Designing a minibinder against a carboxypeptidase regulatory-like domain

The target is a carboxypeptidase regulatory-like domain-containing protein from Planctomycetaceae. Its site consists of several strands and their surrounding loops, and the binder is a helical protein of 64 residues. All structures and binding effects described here are predictions; none come from measurements.

Target sequence, possibly one domain of the protein: MSNRYIICSCLLLLTGCGQASDGMALTPVSGTINYQGEPIQEGVIRLIPQTGNSAPARTAQINAGNYQFTDRSAVKPGTYQVKISAYQGETGLPGDQPGGSSSSRKQYLPEQFNTKSTIEPITIPPDSDPIQHDFHLQ

Starting binder: GLDRGEYFMYLRLENGIPDPRLRREFRALLRMYLRIPANDERARRRFYRAMDRVMDKIDEAAAA

In silico complex, binder last:
């Protein structure tokens, strides 16, 4: 004789208008950055959420012309202002030289790529495949 | 959660800041970064906003 106890599972009735809270997937973004045809050897790329975008900002190193936002640094959906800084020159360690002199690293990109960026904003769609986006700065 | 790659990137940048006041401000932000709980989105937004301002100051001071 089989036991016919019906396990009442009413959880499916809760599929109302409630959307998945913060289940949106992060999108890996990577690519290359050059300035006047030369790969940026050392720099920083910043993704700053535009007005109306509540996603967090993202920052990544540029190394030998490459950048990546992956894993925990992957990007939430939204539109981002892009700021790119490039550095060259020797870095002086504080206190390592007699007399307190230090080499300074020079940021060499024009302000239109960083402090007053006019770089085309990047838009990350929801549930996107990984994005490769190259920056060619003139 | 602390992103170790991002933290080490910031350490490398700190060494290259010539202005000692900006370098101290940057270091203070790095200490704050280490202490932000993984689930405190408000604190993370404040950190990145402050860091963006400091980065702009560094870029302006170095601009030719």
């Amino acid at each position: 004789m089989s036991n016919r106890y019906i396990i009442c599972s009413c959880l499916l009735l809760l599929t109302g208008c409630g959307q998945a809270s913060d289940g949106m997937a992060l999108t890996p973004v990577s690519g290359t950055i050059n300035y006047q045809g030369e790969p940026i050897q050392e720099g920083v790329i910043r993704l700053i959420p535009q007005t109306g975008n509540s996603a967090p900002a993202r920052t990544a190193q540029i190394n030998a012309g490459n950048y990546q936002f992956t894993d925990r640094s992957a990007v939430k959906p939204g539109t981002y202002q892009v700021k790119i800084s490039a550095y060259q020159g020797e870095t002086g360690l504080p206190g390592d030289q007699p007399g307190g002199s230090s080499s300074s690293r020079k940021q060499y990109l024009p302000e239109q790529f960083n402090t007053k960026s006019t770089i085309e904003p990047i838009t990350i769609p929801p549930d996107s495949d990984p994005i490769q986006h190259d920056f060619h700065l003139q | 959660g602390l992103d170790r790659g991002e933290y080490f990137m910031y350490l490398r940048l700190e060494n290259g800041i010539p202005d000692p006041r900006l370098r101290r401000e940057f270091r203070a932000l790095l200490r704050m970064y280490l202490r932000i709980p993984a689930n405190d989105e408000r604190a993370r937004r404040r950190f990145y906003r402050a860091m963006d301002r400091v980065m702009d100051k560094i870029d302006e001071a170095a601009a030719a």

At the start, the binder meets the target mainly through helices 1 and 3. Each round edits the parent, the best design so far, and is judged against it.

Round 1. As a result of Asp59Pro in helix 3, predicted affinity decreases sharply. The parent's aspartate forms a salt bridge with target Arg46 and hydrogen bonds with target Ser85 and Tyr87. Proline can supply none of these and tends to disrupt helices, so both effects probably matter. The mutant cannot be placed reliably on the target.

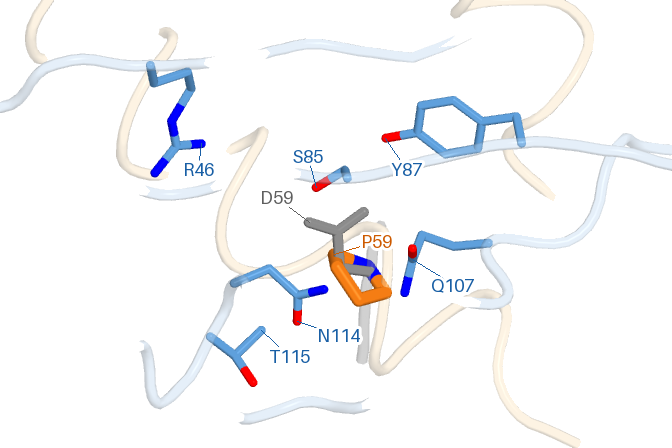
Asp59Pro with target Arg46, Ser85 and Tyr87; in the close-ups, old side chains are gray, new ones orange and target residues blue. Dashes in these pictures mark polar contacts in a single prediction; the description keeps to bonds found in a majority of the models.

Round 2. Mutant: Asp3Ser in the opening loop with Tyr10Val in helix 1; predicted classification: affinity-reducing. In the parent, Asp3 hydrogen-bonds to target Ser73, and Tyr10 to target Thr59. Valine has no hydroxyl to offer, but the mutant's placement is uncertain and neither edit can be singled out.

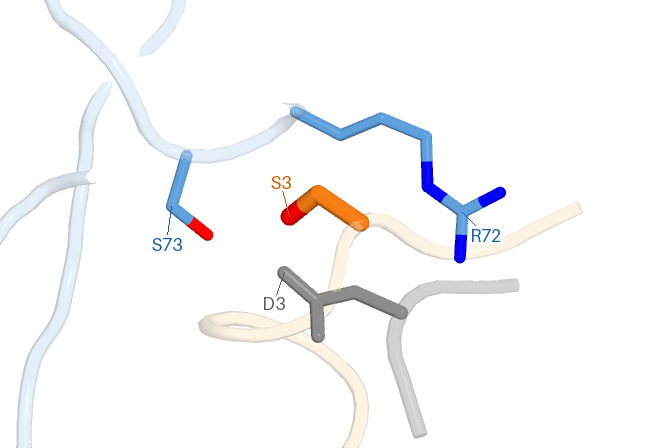
Asp3Ser with target Arg72 and Ser73.

Round 3. Arg23Ser in helix 2 and Asp52Ala in helix 3 together make predicted binding weaker. Binder Arg23 has no lasting contact, whereas Asp52 forms salt bridges with target Arg46 and Lys83. Losing that polar side chain is the likelier cause, although the edits are not separated and no dependable pose emerges.

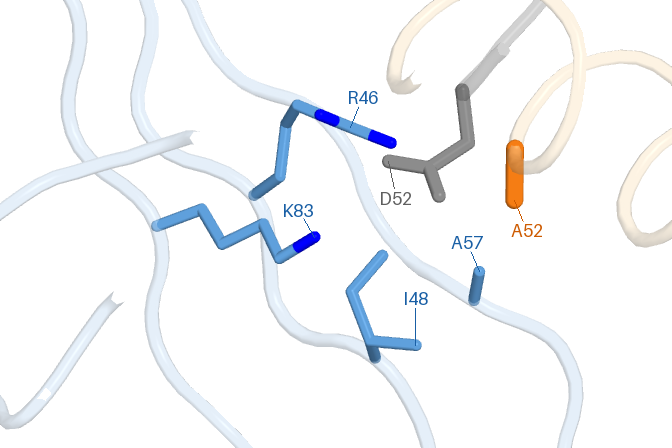
Asp52Ala with target Arg46, Ile48 and Lys83.

Round 4. With Ala63Thr in the binder's tail, predicted binding holds steady. Alanine only grazes target Gln107, and the larger threonine rests against it. Gains and losses elsewhere, including the loss of binder Tyr10's hydrogen bond to target Thr59, appear to cancel. The parent is kept.

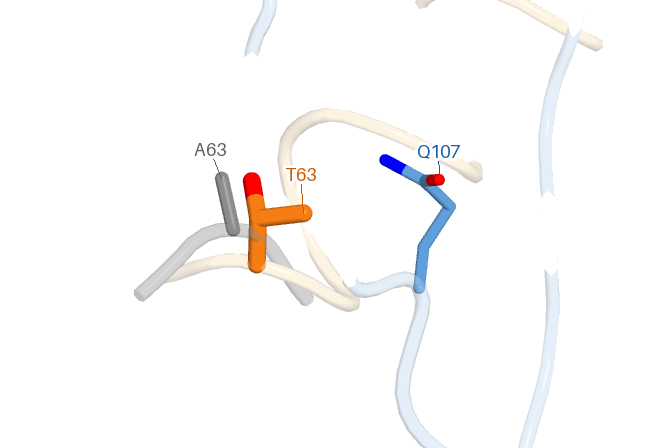
Ala63Thr with target Gln107.

Round 5. As a result of Pro18Thr in a loop and Asp56His in helix 3, predicted affinity decreases. The parent's Pro18 lies against target Ser104, and its Asp56 pairs with target Arg46 and Lys83. Histidine lacks the negative charge that suits these partners. That is a plausible cause, but the proline edit may contribute, and the new pose is too uncertain to read.

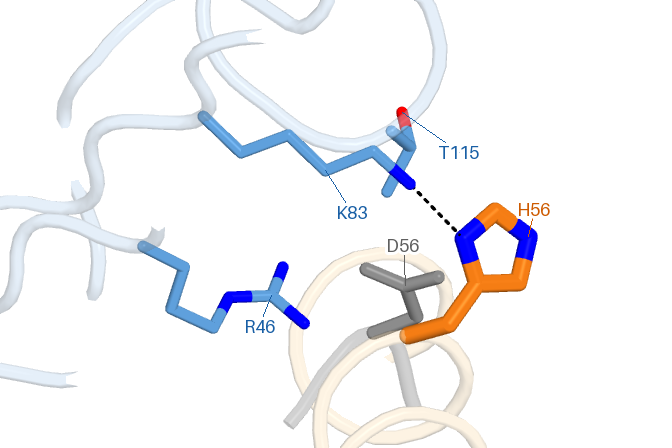
Asp56His with target Arg46, Lys83 and Thr115.

Round 6. Mutant: Tyr48Lys in helix 3; predicted classification: affinity-neutral. The tyrosine leans on target Ala57. Lysine instead hydrogen-bonds to that residue's backbone, while bringing positive charge near target Arg58. The new bond may offset the repulsion, and the edit is not kept.

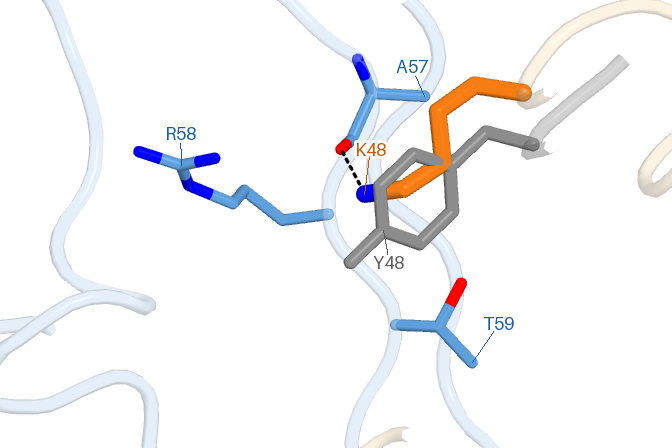
Tyr48Lys with target Ala57, Arg58 and Thr59.

Round 7. Asp52Asn in helix 3 makes predicted binding no different. The salt bridges to target Arg46 and Lys83 disappear and the pose shifts, but the similarly shaped asparagine hydrogen-bonds to Arg46 and still touches target Ile48. Hydrogen bonding without a charge seems sufficient here, which also fits round 3. The parent keeps aspartate.

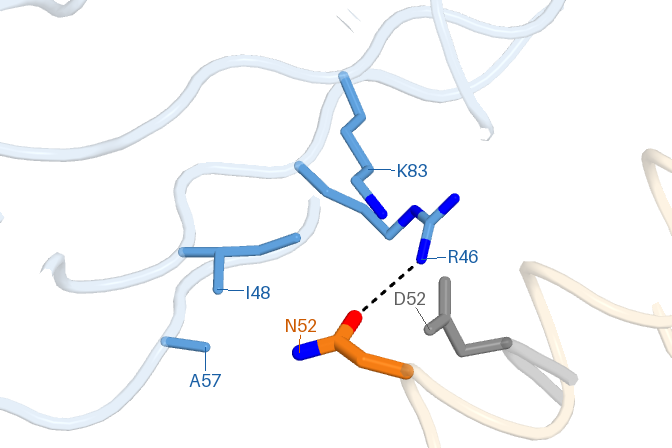
Asp52Asn with target Arg46, Ile48 and Lys83.

Round 8. With Arg12Ser in helix 1, predicted binding improves. Arginine only brushes target Glu42, Gln61 and Arg105, whereas serine hydrogen-bonds to Gln61. The binder shifts, giving up some packing while its Ala62 gains a backbone hydrogen bond with target Gln107. A small, neutral residue may fit better between the target's opposite charges. This design becomes the parent.

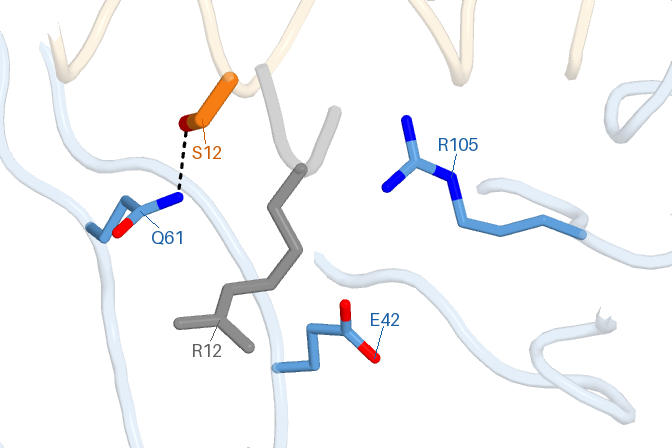
Arg12Ser with target Glu42, Gln61 and Arg105.

Round 9. As a result of Glu6Tyr in helix 1, predicted affinity falls steeply. Glutamate sits at the fringe of target Ala57 and Arg58; tyrosine lies against target Ser73 in a shifted pose. The contacts do not explain so large a loss, though removing an acid near a basic surface may contribute.

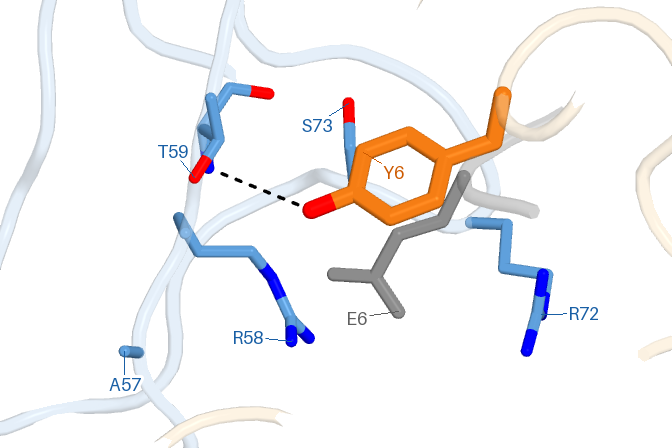
Glu6Tyr with target Ala57, Arg58 and Ser73.

Round 10. Mutant: Met9Tyr in helix 1; predicted classification: strongly affinity-reducing. Methionine fits against target Thr59 and Gln61. Tyrosine keeps these contacts and reaches target Val44, but the pose moves and binder Ser12 loses its bond to Gln61. The rigid ring probably cannot settle where a flexible chain does.

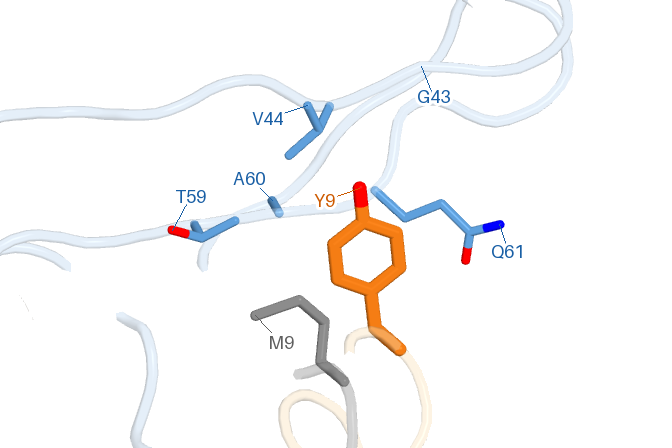
Met9Tyr with target Val44, Thr59 and Gln61.

Round 11. Leu2Val in the opening loop and Ala62Ile in helix 3 together make predicted binding stronger. Binder position 2 loses its backbone hydrogen bond to target Arg72. Ile62 keeps the backbone bond with target Gln107 and nestles against target Tyr87, Arg105, Lys106 and Gln107. The pose shifts, and binder Ser12 releases target Gln61. The added nonpolar packing is the likely benefit, though neither edit is tested alone. Both pass into the new parent.

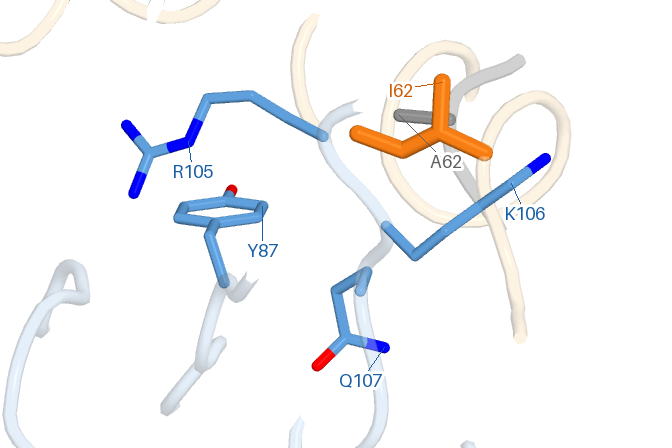
Ala62Ile with target Tyr87, Arg105, Lys106 and Gln107.

Round 12. With Asn15Phe in helix 1, predicted binding holds steady. Asparagine touches target Gly92; phenylalanine meets target Thr91 and Pro98 and makes a backbone hydrogen bond with target Gly99. This glycine-rich loop may be too mobile to reward extra contact. The edit is dropped.

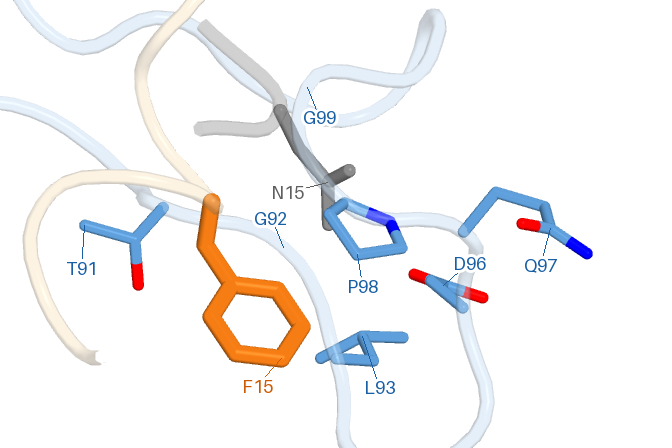
Asn15Phe with target Thr91, Gly92, Pro98 and Gly99.

Round 13. As a result of Asp56Glu in helix 3, predicted affinity decreases greatly. Glutamate retains the salt bridge to target Lys83 and the contact with target Thr115, but loses target Arg46. Binder Arg45 also comes near the like charge of target Lys76. Since the acid is preserved, the extra methylene probably misplaces it: length seems to matter as well as charge.

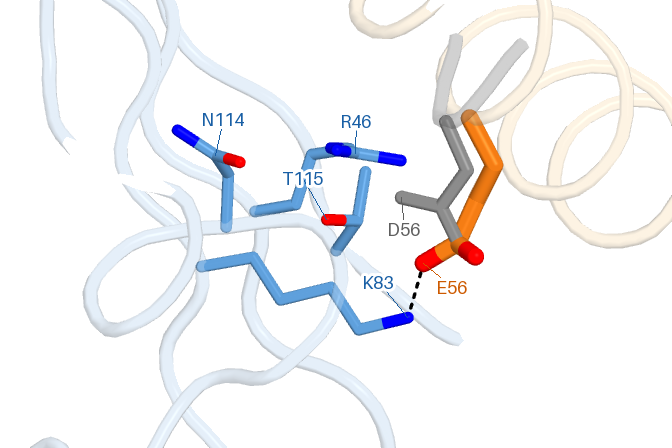
Asp56Glu with target Arg46, Lys83 and Thr115.

Round 14. Mutant: Ala38Gly in the loop before helix 3; predicted classification: affinity-neutral. Neither residue keeps a contact with the target, so removing the methyl group presumably costs little. Binder Asp3 gains a hydrogen bond to the backbone of target Ser73 without evident benefit, and the parent stands.

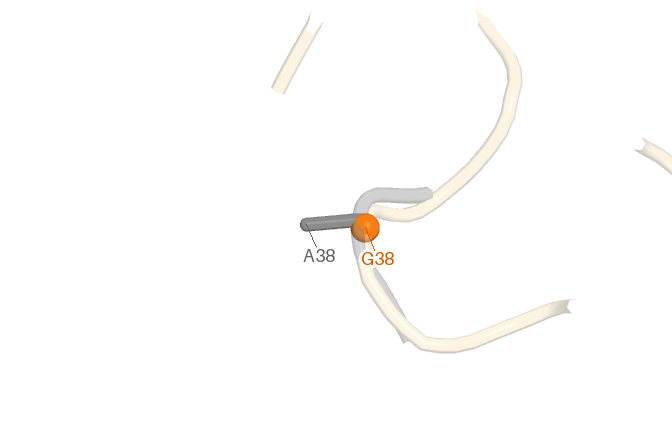
Ala38Gly, with the old binder overlaid on the new pose and no target residue near enough to draw.

Round 15. Arg44Val in helix 3 makes predicted binding stronger. The binder's arginine sits near the like charge of target Arg58, whereas valine just skims target Pro56 and Arg58. Elsewhere, binder Glu41 gains a salt bridge with target Lys76, Glu6 meets target Ala60, and Met9 trades target Gln61 for Tyr87. Relief of repulsion probably lets the binder seat better. This design becomes the parent.

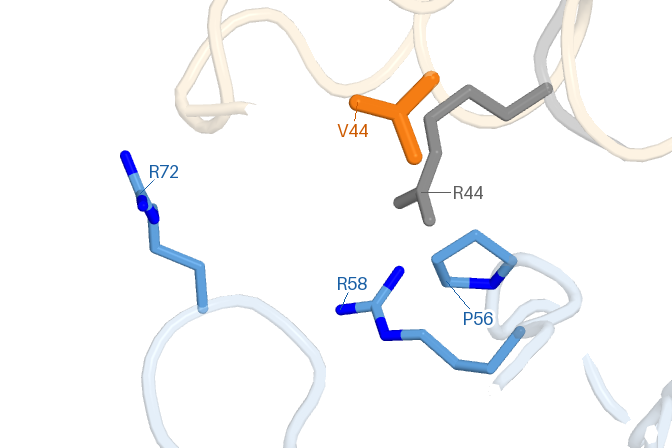
Arg44Val with target Pro56, Arg58 and Arg72.

Round 16. With Ser12Glu in helix 1, predicted binding weakens greatly. In this parent, serine touches target Thr91 and hydrogen-bonds to target Arg105. Glutamate forms a salt bridge with Arg105 but approaches the negative target Glu42, and binder Glu6 and Tyr10 lose their hydrogen bonds to target Thr59. Taken with round 8, this suggests that a long side chain of either charge suits the spot poorly.

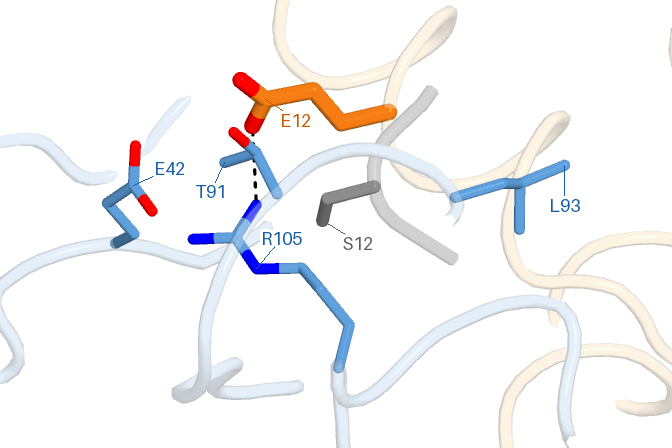
Ser12Glu with target Glu42, Thr91 and Arg105.

Round 17. As a result of Arg45Tyr and Glu60Asp, both in helix 3, predicted affinity drops sharply. The parent's Arg45 rests on target Pro56 and its Glu60 on target Thr115. Tyrosine makes only glancing contact with target Ala55, and the shorter aspartate hardly reaches Thr115. Looser packing at both places may explain the loss, but the blame cannot be divided.

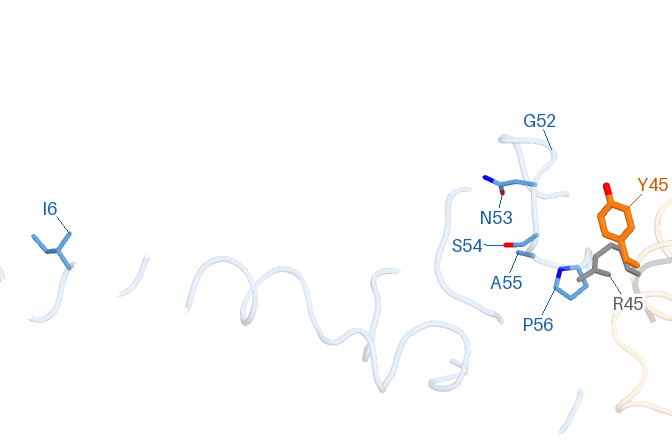
Arg45Tyr with target Ser54, Ala55 and Pro56.

Round 18. Mutant: Glu41Lys in helix 3; predicted classification: affinity-reducing. Glutamate pairs with target Lys76, while lysine finds no lasting partner. Helix 1 also rearranges its contacts, with binder Glu6 losing its bond to target Thr59. Reversing the charge probably removes a useful attraction.

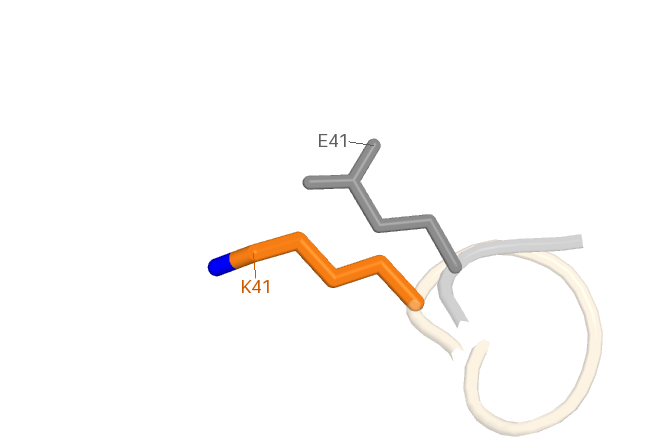
Glu41Lys, with the old binder overlaid on the new pose and no target residue near enough to draw.

Round 19. Asp3Arg in the opening loop and Glu6Gln in helix 1 together make predicted binding much weaker. Binder position 3 has no stable contact before or after. Glu6 hydrogen-bonds to target Thr59 and lies against target Ala60, but glutamine scarcely meets either, and binder Met9 leaves target Tyr87. Both edits make the binder more positive against a basic surface, so either could contribute.

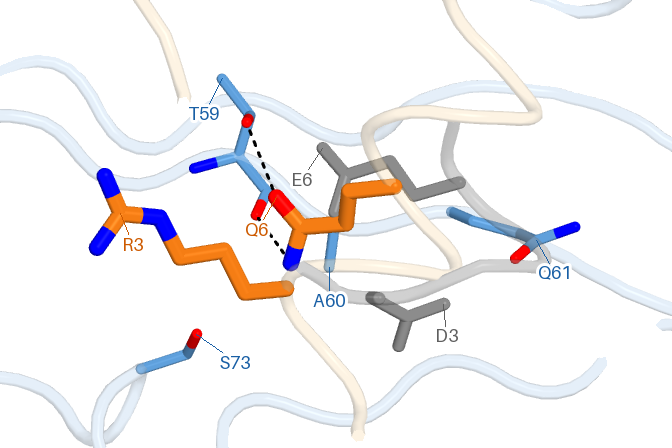
Glu6Gln and Asp3Arg with target Thr59, Ala60, Gln61 and Ser73.

The best design overall comes from round 15 and carries Leu2Val, Arg12Ser, Arg44Val and Ala62Ile. It is predicted to bind far better than the start, with a confidently modelled interface.

Final binder: GVDRGEYFMYLSLENGIPDPRLRREFRALLRMYLRIPANDERAVRRFYRAMDRVMDKIDEAIAA

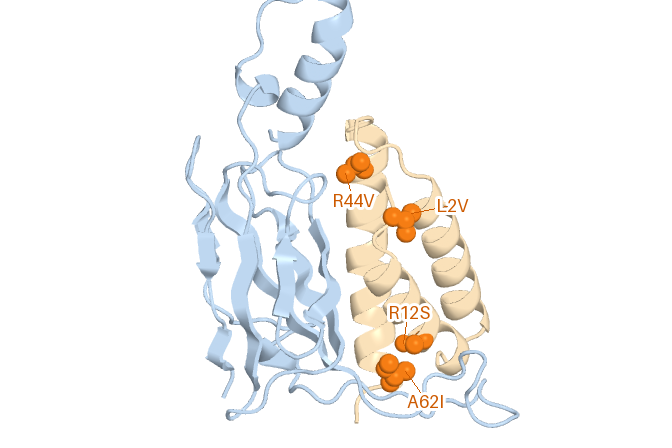
The final complex, with the target pale blue, the binder pale orange and side chains that differ from the start as orange spheres.

What does this target want? The predictions favor a polar face on helix 3, directed at target Arg46 and Lys83. Binder positions 56 and 59 do best with aspartate, while 52 accepts aspartate or asparagine. Further along the site, binder Glu41 complements target Lys76, and an uncharged valine at binder position 44 avoids repelling target Arg58. Binder Ile62 packs by target Tyr87 and Gln107, and Arg45 and Glu60 seem worth keeping, although the evidence for these comes from paired edits.

On helix 1, the predictions favor glutamate at position 6 beside target Thr59, flexible methionine at 9 against target Val44 and Tyr87, and a small, neutral serine at 12. They disfavor tyrosine at binder positions 6 and 9, long charged residues at 12, positive charge at 41 and 44, a longer acid at 56 and proline at 59. Extra contact at the margins, as at binder positions 15 and 63, brings no predicted gain.